The target is an HTH araC/xylS-type domain-containing protein from Bacteroidota.

Target sequence: MKCEIADLQRANSLVEILENQKIFINPNLGPAQIAILSGVESGHLERSVLNHLGLSLRELTDMYRVQLASELLKKGAPYKVLYKYSGFRSFSCFESAINDIVY

Starting nanobody, numbered sequentially along its chain: QVQLQESGGGLVQAGGSLRLSCAASGSLSNLFLLGWYRQAPGKEREFVAGIYPYGQKKYADSVKGRFTISRDNDTVYLQMNSLKPEDTAVYYCAAVLRTDTPGNPLAFYWGQGTQVTVSS

Predicted starting complex, target first:
Amino acid sequence: MKCEIADLQRANSLVEILENQKIFINPNLGPAQIAILSGVESGHLERSVLNHLGLSLRELTDMYRVQLASELLKKGAPYKVLYKYSGFRSFSCFESAINDIVY
Amino acid sequence: QVQLQESGGGLVQAGGSLRLSCAASGSLSNLFLLGWYRQAPGKEREFVAGIYPYGQKKYADSVKGRFTISRDNDTVYLQMNSLKPEDTAVYYCAAVLRTDTPGNPLAFYWGQGTQVTVSS
Repeated sequence: MKCEIADLQRANSLVEILENQKIFINPNLGPAQIAILSGVESGHLERSVLNHLGLSLRELTDMYRVQLASELLKKGAPYKVLYKYSGFRSFSCFESAINDIVY
Repeated sequence: QVQLQESGGGLVQAGGSLRLSCAASGSLSNLFLLGWYRQAPGKEREFVAGIYPYGQKKYADSVKGRFTISRDNDTVYLQMNSLKPEDTAVYYCAAVLRTDTPGNPLAFYWGQGTQVTVSS
């Protein structure tokens, strides 16, 4: 299908979109929306991210959400509202994502 | 920047075990992923296992249940049990750091690799 260089560039492009546009704050962000924003077919993007970063697209997105939640907590935001300000759809989604993390 | 040194590779019979070590030197303050990749002859390099900043661990499907990644400060380990001939590859330690560089948000740093050979 695509060469190895093209696969790495797809992963880099997604990371840049996530970081620069902060699209992870949108709780409705999913593979279809990511494919539209990146201009890459979602299956190829998912494979590229998994092969180079070891994560699904959801896991990559949630990692940025957890990072933001951690920063907000350090700045004094109440734990119960972290999920909504970091882009999680619900408190339970937030807790699932941070299950193994010491905050 | 970051330098990585692998050790622990070698020759082992199928069903055996090896433990790989990787000592990282330099700054890991912007760490995205610390882990292991492998490349078999004639194949592309593939993700094996990784540790992410908040303690999550991920494994390739082909090694789940057999390999265990762990970290102690700036050293990452890969315990490889129930080894199979298809695990034969050069194993690379990798550190992936976030950068402020436009267009290149992730920097990959690689060790020199350590050979793992599993005989039948």

All the structures and effects here are model predictions, and none has been checked by experiment.

## Variant 1: Tyr52Phe/Lys58Tyr

Our first reference is the starting design. In its CDR2, Tyr52 hydrogen-bonds to the backbone of target Leu53 and rests against Leu55 and Met63. Binder Lys58 touches target Leu55 and forms a salt bridge with Glu59.

Swapping both is predicted to be very harmful. No reliable pose emerges, so we have no new contacts to inspect. A hydroxyl and a positive charge disappear together, and this variant cannot apportion the blame.

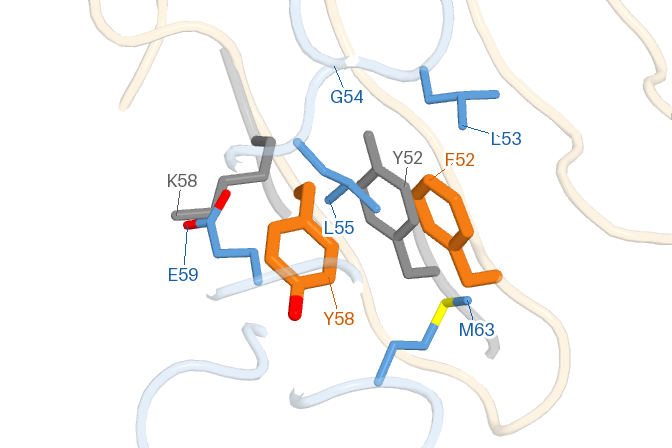
Tyr52Phe/Lys58Tyr near target Leu53, Leu55, Glu59 and Met63, with old side chains gray, new ones orange and target residues blue. Dashes in these pictures mark polar contacts in a single prediction; the text follows the consensus of the predictions, so the two can differ.

## Variant 2: Leu106Asn

Over in CDR3, Leu106 lies against the target's Val15 and Leu53.

Asparagine here is computed to be unfavorable. It only grazes target Asn12, and the pose shifts. A polar amide is probably a poor substitute for leucine on this hydrophobic patch.

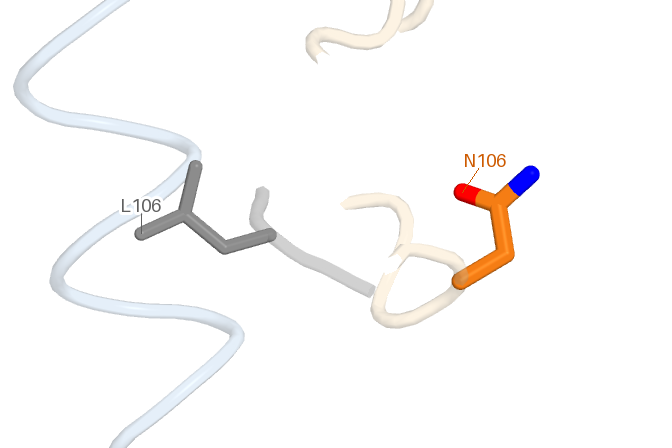
Leu106Asn, with the old binder overlaid on the new pose and no target residue near enough to draw.

## Variant 3: Gln56Tyr

Gln56, in CDR2, has no lasting contact with the target.

The swap is predicted to be harmless, though no gain, and we keep glutamine. The tyrosine touches target Leu55, Asp100 and Ile101, hydrogen-bonds to Glu59 and pairs backbones with Ile101. So extra contacts do not automatically make a better design.

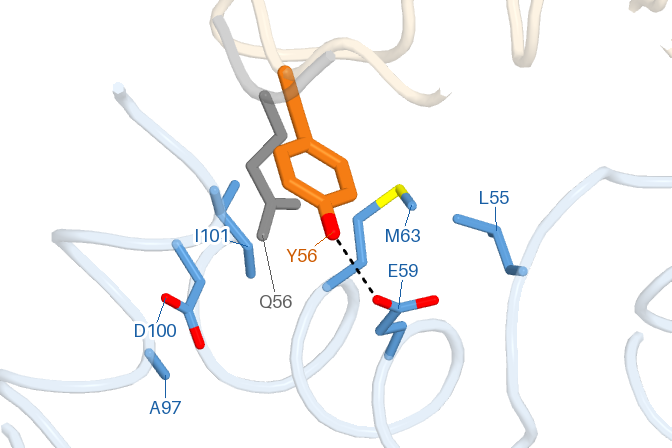
Gln56Tyr among target Leu55, Glu59, Met63, Asp100 and Ile101.

## Variant 4: Asn104Gln

Asn104 in CDR3 just brushes the target's Asn12 and Glu16.

Lengthening it by one carbon is predicted to be helpful, and this becomes the reference. The backbone of Gln104 now hydrogen-bonds to target Asn12. The pose shifts too: binder Phe32 reaches target Val15, Pro53 reaches Met63 and Tyr54 reaches Tyr64, while binder Gly103 lets go of Glu16. Since the new bond uses the backbone, the side chain probably acts indirectly, through how the loop settles.

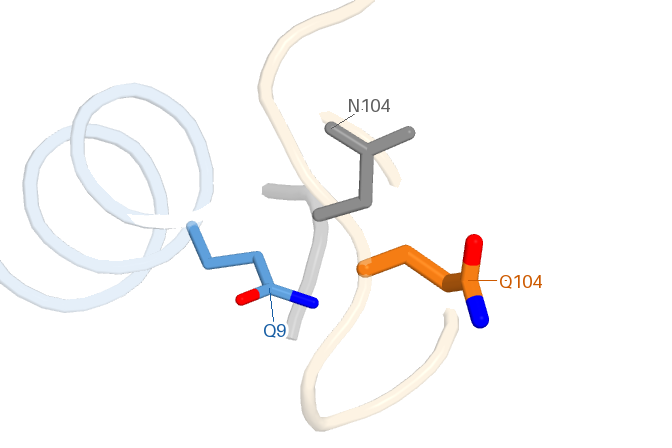
Asn104Gln near target Gln9, with the old binder overlaid on the new pose.

## Variant 5: Leu106Phe

In the new reference, binder Leu106 makes a backbone-to-backbone hydrogen bond with target Leu8 and nestles against Ala11, Asn12 and Leu53.

Phenylalanine is computed to be unfavorable. The ring finds target Val15 and Leu53, but the Leu8 bond is gone and the pose moves. Being hydrophobic seems insufficient here, and leucine's shape may be what seats the loop.

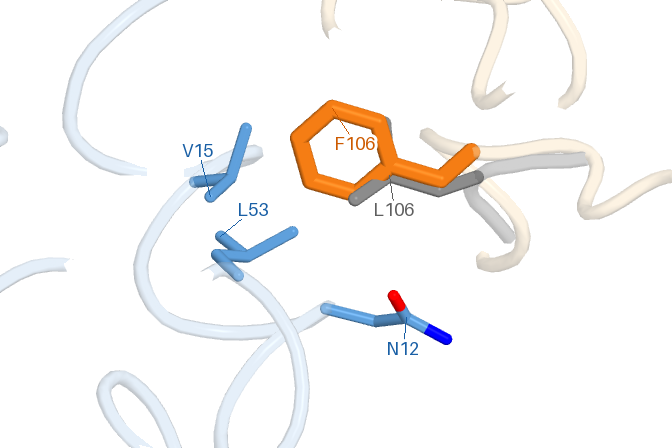
Leu106Phe beside target Asn12, Val15 and Leu53, with the old binder overlaid on the new pose.

## Variant 6: Phe32Leu/Thr99Trp

Phe32 in CDR1 covers target Val15, Leu53, Leu60 and Met63. Thr99 in CDR3 hydrogen-bonds to target Asn12 through both backbone and side chain.

Together, these swaps are predicted to be harmful. In a shifted pose, Leu32 keeps only target Leu53 and Met63, and Trp99 finds no stable partner. Thinner hydrophobic packing or the lost hydrogen bonds could be responsible, and we cannot separate them.

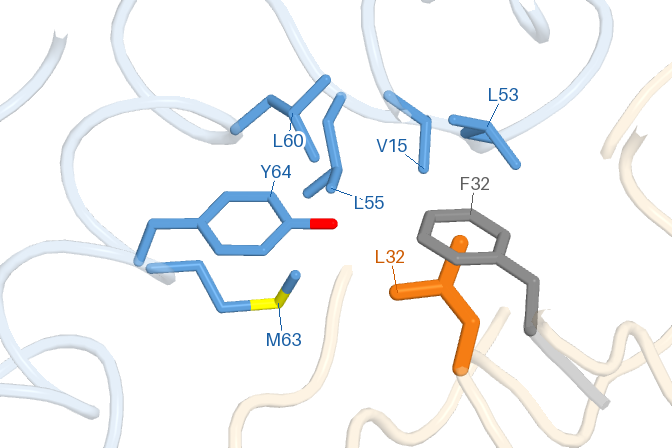
The Phe32Leu swap facing target Val15, Leu53, Leu60 and Met63.

## Variant 7: Gln104Leu

Binder Gln104 holds target Asn12 through its backbone.

The change to leucine is computed to be unfavorable. Leu104 hardly reaches Asn12, and the pose shifts, shedding the contacts with target Val15, Met63 and Tyr64 that came with glutamine. Asparagine and leucine both branch closer to the backbone, so glutamine's longer polar arm may suit this loop better.

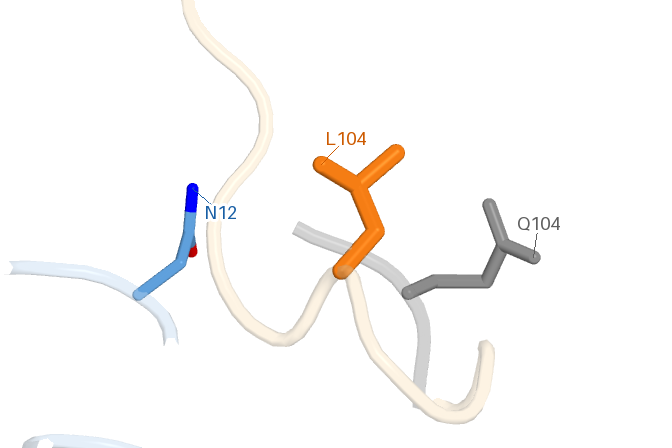
Gln104Leu beside target Asn12, with the old binder overlaid on the new pose.

## Variant 8: Tyr54Phe/Gly55Glu

Back in CDR2, Tyr54 leans on target Tyr64 and Gln67, while Gly55 skims target Val102 and Tyr103.

This pair is computed to be favorable, and we carry both swaps into the reference. Phe54 keeps the old partners and adds target Met63, which binder Phe32 gives up. Glu55 remains as peripheral as the glycine. A ring without a hydroxyl may sit better beside methionine, but neither swap is tested alone, so neither gets the credit.

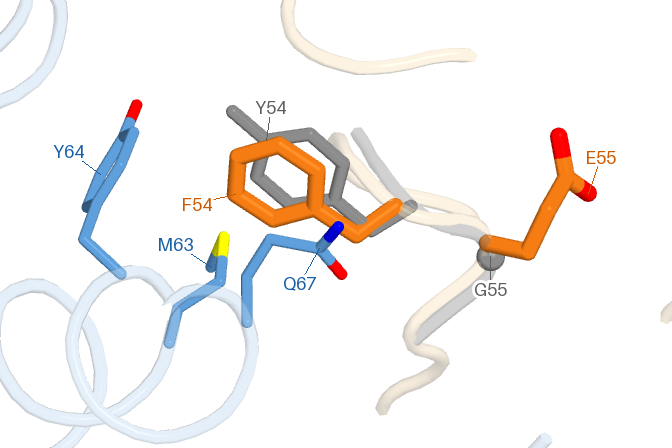
Tyr54Phe/Gly55Glu near target Met63, Tyr64 and Gln67.

## Variant 9: Phe32Trp

Binder Phe32 now sits against target Val15, Leu55 and Leu60.

The larger ring is predicted to be harmful. Trp32 hydrogen-bonds to target Glu19 and Tyr64 and contacts Leu53, Leu60 and Met63. Meanwhile, binder Thr99 loses its bonds to target Asn12, and Arg98 comes off Val15. The bulk may disturb CDR3 by more than the new bonds repay.

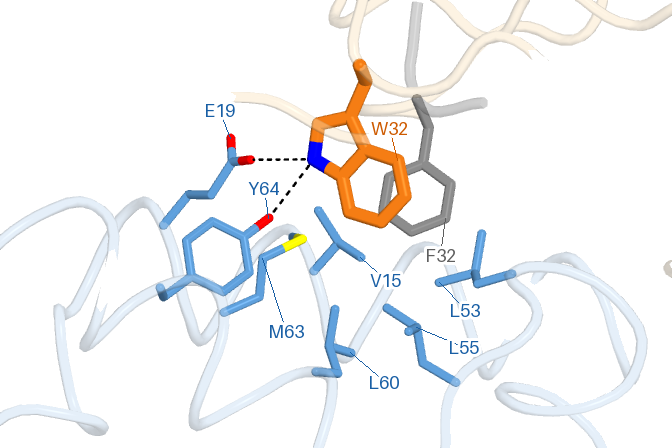
Phe32Trp among target Val15, Glu19, Leu53, Leu60, Met63 and Tyr64.

## Variant 10: Gln56Arg

In this reference, binder Gln56 hydrogen-bonds to the backbone of target Met63 and touches Met63, Ile101 and Tyr103.

Arginine is computed to be unfavorable. It forms a salt bridge with target Glu59 and keeps Ile101, but the pose shifts, and binder Pro53, Phe54 and position 56 all leave Met63. The charge pair apparently fails to make up for that packing.

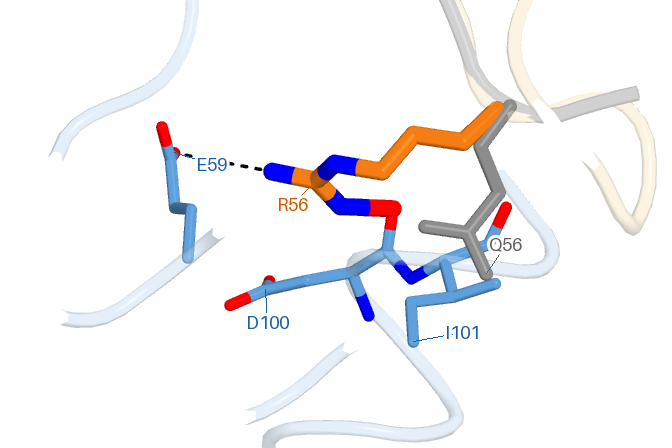
Gln56Arg near target Glu59, Asp100 and Ile101, with the old binder overlaid on the new pose.

## Variant 11: Phe32Leu/Glu55Leu

Binder Phe32 contacts target Val15, Leu55 and Leu60, and binder Glu55 lies at the fringe, by target Val102 and Tyr103.

The double swap is predicted to be very harmful. Leu32 touches target Leu53 and Met63, and the binder's new Leu55 meets the target's Leu55 and Met63. Binder Phe54 loses target Met63 and Tyr64, and Gln56 loses its hydrogen bond. The added leucine may pull CDR2 out of place, although Phe32Leu, now in two losing pairs, is also a suspect.

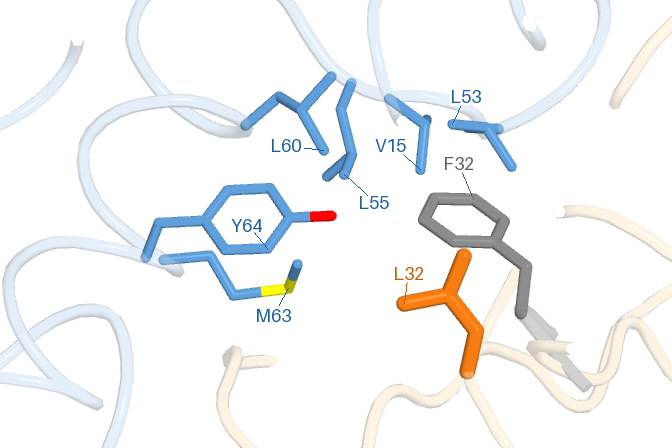
The Phe32Leu swap among target Val15, Leu53, Leu55, Leu60 and Met63.

## Variant 12: Thr99Gly

Thr99 in CDR3 uses both its hydroxyl and its backbone to bond with target Asn12.

Removing the side chain is predicted to be helpful, and Gly99 joins the reference. The backbone bond survives, and framework Trp110 gains contact with target Met1. The hydroxyl appears dispensable, and glycine's freedom may let the loop fit with less strain.

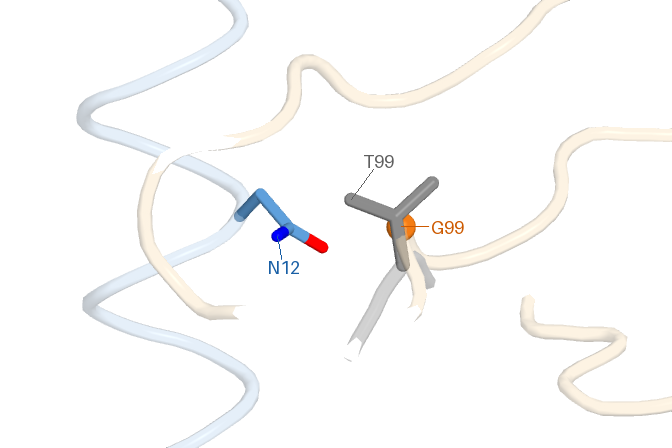
Thr99Gly beside target Asn12.

## Variant 13: Leu106His

Binder Leu106 pairs backbones with target Leu8 and lies against Ala11 and Asn12.

Histidine is computed to be strongly unfavorable. It contacts target Asn12 and Glu16, abandoning Leu8 and Ala11, and binder Gly99 loses its bond to Asn12. A flat, polar ring probably cannot sit where leucine does, and the rest of the loop seems to suffer.

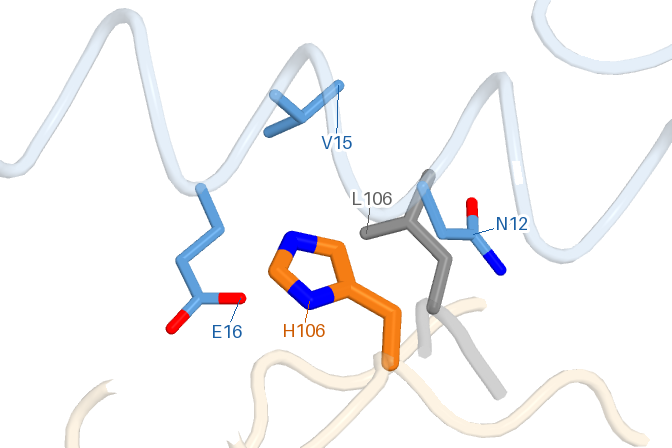
Leu106His near target Asn12, Val15 and Glu16, with the old binder overlaid on the new pose.

## Variant 14: Arg98His

Arg98 in CDR3 stretches along target Val15 and Glu19 and forms a salt bridge with that glutamate.

This swap is predicted to be very harmful. His98 scarcely reaches Glu19, and as the pose shifts, binder Phe32 loses target Val15 and Phe54 loses Tyr64. Shorter and mostly uncharged, histidine likely supplies neither the reach nor the charge needed.

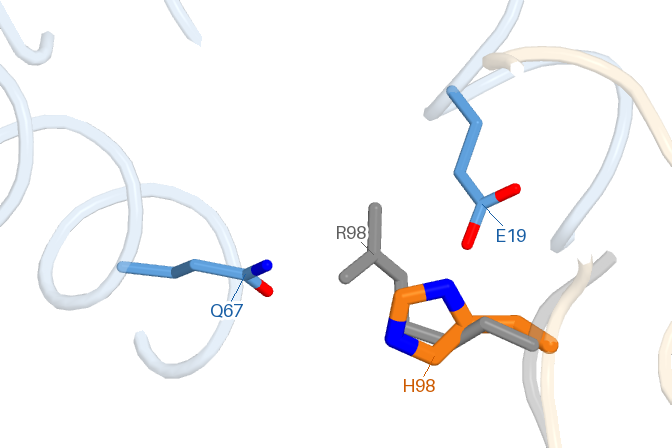
Arg98His near target Glu19 and Gln67, with the old binder overlaid on the new pose.

## Variant 15: Tyr52Phe

We return to binder Tyr52, which hydrogen-bonds to the backbone of target Leu53 and rests on Leu55 and Met63.

Alone, the swap is predicted to be harmless but brings no advantage, so tyrosine stays. Phe52 gives up the bond and keeps both packing partners, suggesting that the ring matters more than the hydroxyl. That casts suspicion on Lys58Tyr in variant 1, though the reference has since changed.

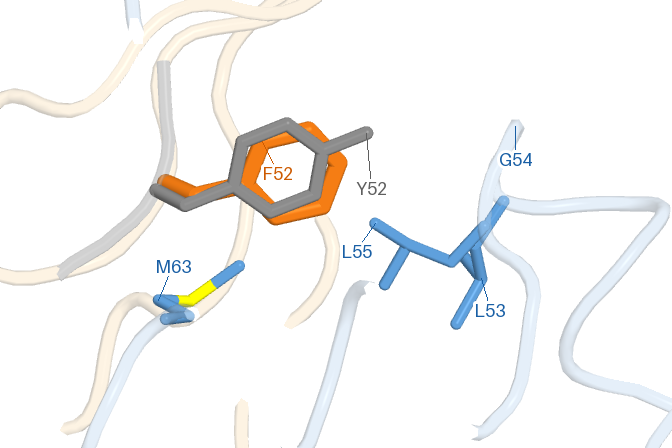
Tyr52Phe beside target Leu53, Gly54, Leu55 and Met63.

## Variant 16: Tyr52Gly

Now the whole side chain of binder Tyr52 goes, including the ring that covers target Leu55 and Met63.

The result is computed to be strongly unfavorable, and no dependable pose remains. With phenylalanine tolerated, we can infer that the ring's hydrophobic bulk is an anchor, although glycine may also loosen CDR2.

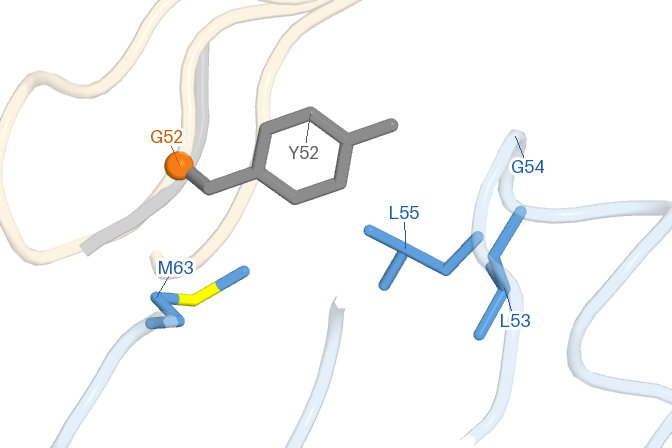
Tyr52Gly overlaid on the reference pose, near target Leu53, Gly54, Leu55 and Met63.

## Variant 17: Leu106Tyr

Again we start from binder Leu106, bonded to the backbone of target Leu8 and touching Ala11 and Asn12.

Tyrosine is predicted to be very harmful. It keeps target Ala11 and Asn12 and adds Leu53, yet the Leu8 bond disappears, as does the bond from binder Gly99 to Asn12. Every ring tried here forfeits the Leu8 bond, which suggests that rings keep the backbone from seating.

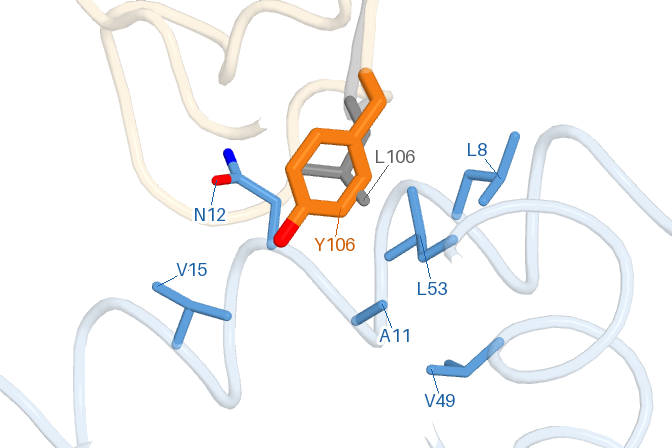
Leu106Tyr among target Leu8, Ala11, Asn12, Val15 and Leu53.

## Variant 18: Pro53Ala

Pro53 in CDR2 sits against target Met63.

Trimming it to alanine is computed to be strongly unfavorable. Ala53 has no consistent target contact, and binder Trp110 loses target Met1. Those losses hardly explain so large an effect, and proline may also be holding CDR2 in shape.

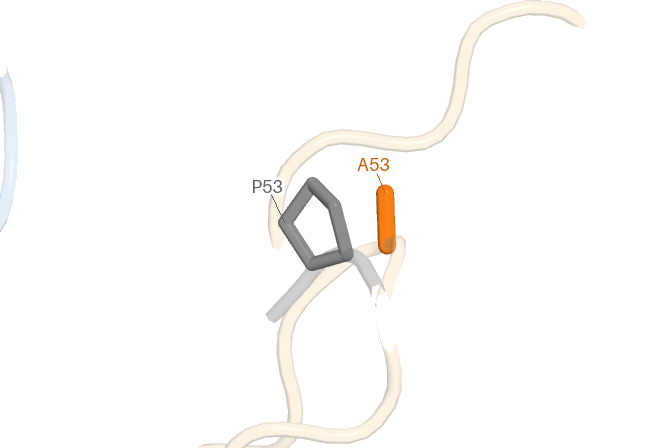
Pro53Ala, with the old binder overlaid on the new pose and no target residue within drawing range.

## Variant 19: Phe54Leu

Binder Phe54 lies against target Tyr64 and Gln67.

Leucine here is predicted to be very harmful. It only skims target Val66, Ile101 and Val102, and in the shifted pose binder Pro53 and Gln56 lose their packing and hydrogen bond, respectively, to Met63. Tyrosine and phenylalanine both engage Gln67 and can reach Tyr64, so a broad aromatic face seems to be what fits.

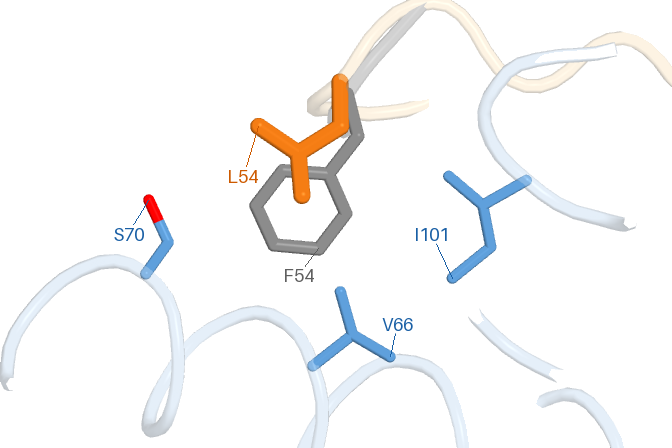
Phe54Leu near target Val66, Ser70 and Ile101, with the old binder overlaid on the new pose.

## The final design and what the target wants

The best design is variant 12, which carries Tyr54Phe/Gly55Glu/Thr99Gly/Asn104Gln. It is computed to be far more favorable than the start, and its interface is modelled with confidence.

Final sequence: QVQLQESGGGLVQAGGSLRLSCAASGSLSNLFLLGWYRQAPGKEREFVAGIYPFEQKKYADSVKGRFTISRDNDTVYLQMNSLKPEDTAVYYCAAVLRGDTPGQPLAFYWGQGTQVTVSS

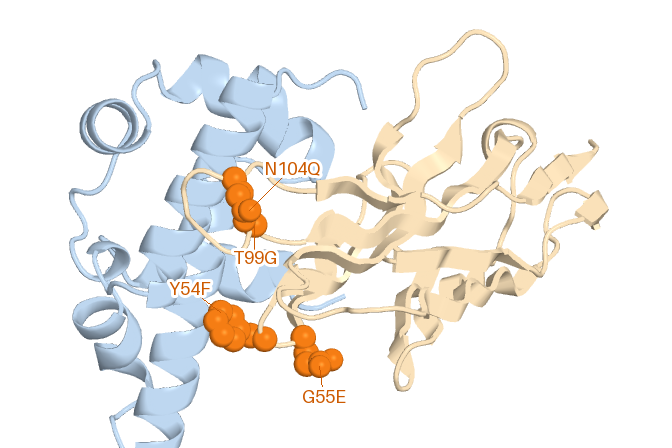
The whole final complex, with the target pale blue, the binder pale orange and side chains that differ from the start shown as orange spheres.

The predictions favor covering the target's hydrophobic patch, Val15, Leu53, Leu55, Leu60 and Met63, with well-fitted nonpolar side chains. On the binder, that means phenylalanine at 32, tyrosine or phenylalanine at 52 and proline at 53, with an aromatic ring at 54 against target Tyr64 and Gln67. They also favor arginine at 98, paired with target Glu19. Binder Lys58 pairs with target Glu59, though it is never changed alone.

Along the target's helix from Ile5 to Ser13, the predictions favor a CDR3 that binds through backbone hydrogen bonds, especially to Asn12 and Leu8. Glycine at 99, glutamine at 104 and leucine at 106 suit that arrangement best among the residues tried.

They argue against rings or asparagine at binder position 106, tryptophan at 32, arginine at 56, histidine at 98, leucine at 104, and smaller side chains at 52, 53 or 54 when these remove the ring. In these models, a new hydrogen bond or salt bridge is a poor trade when it unseats the hydrophobic packing or the CDR3 backbone.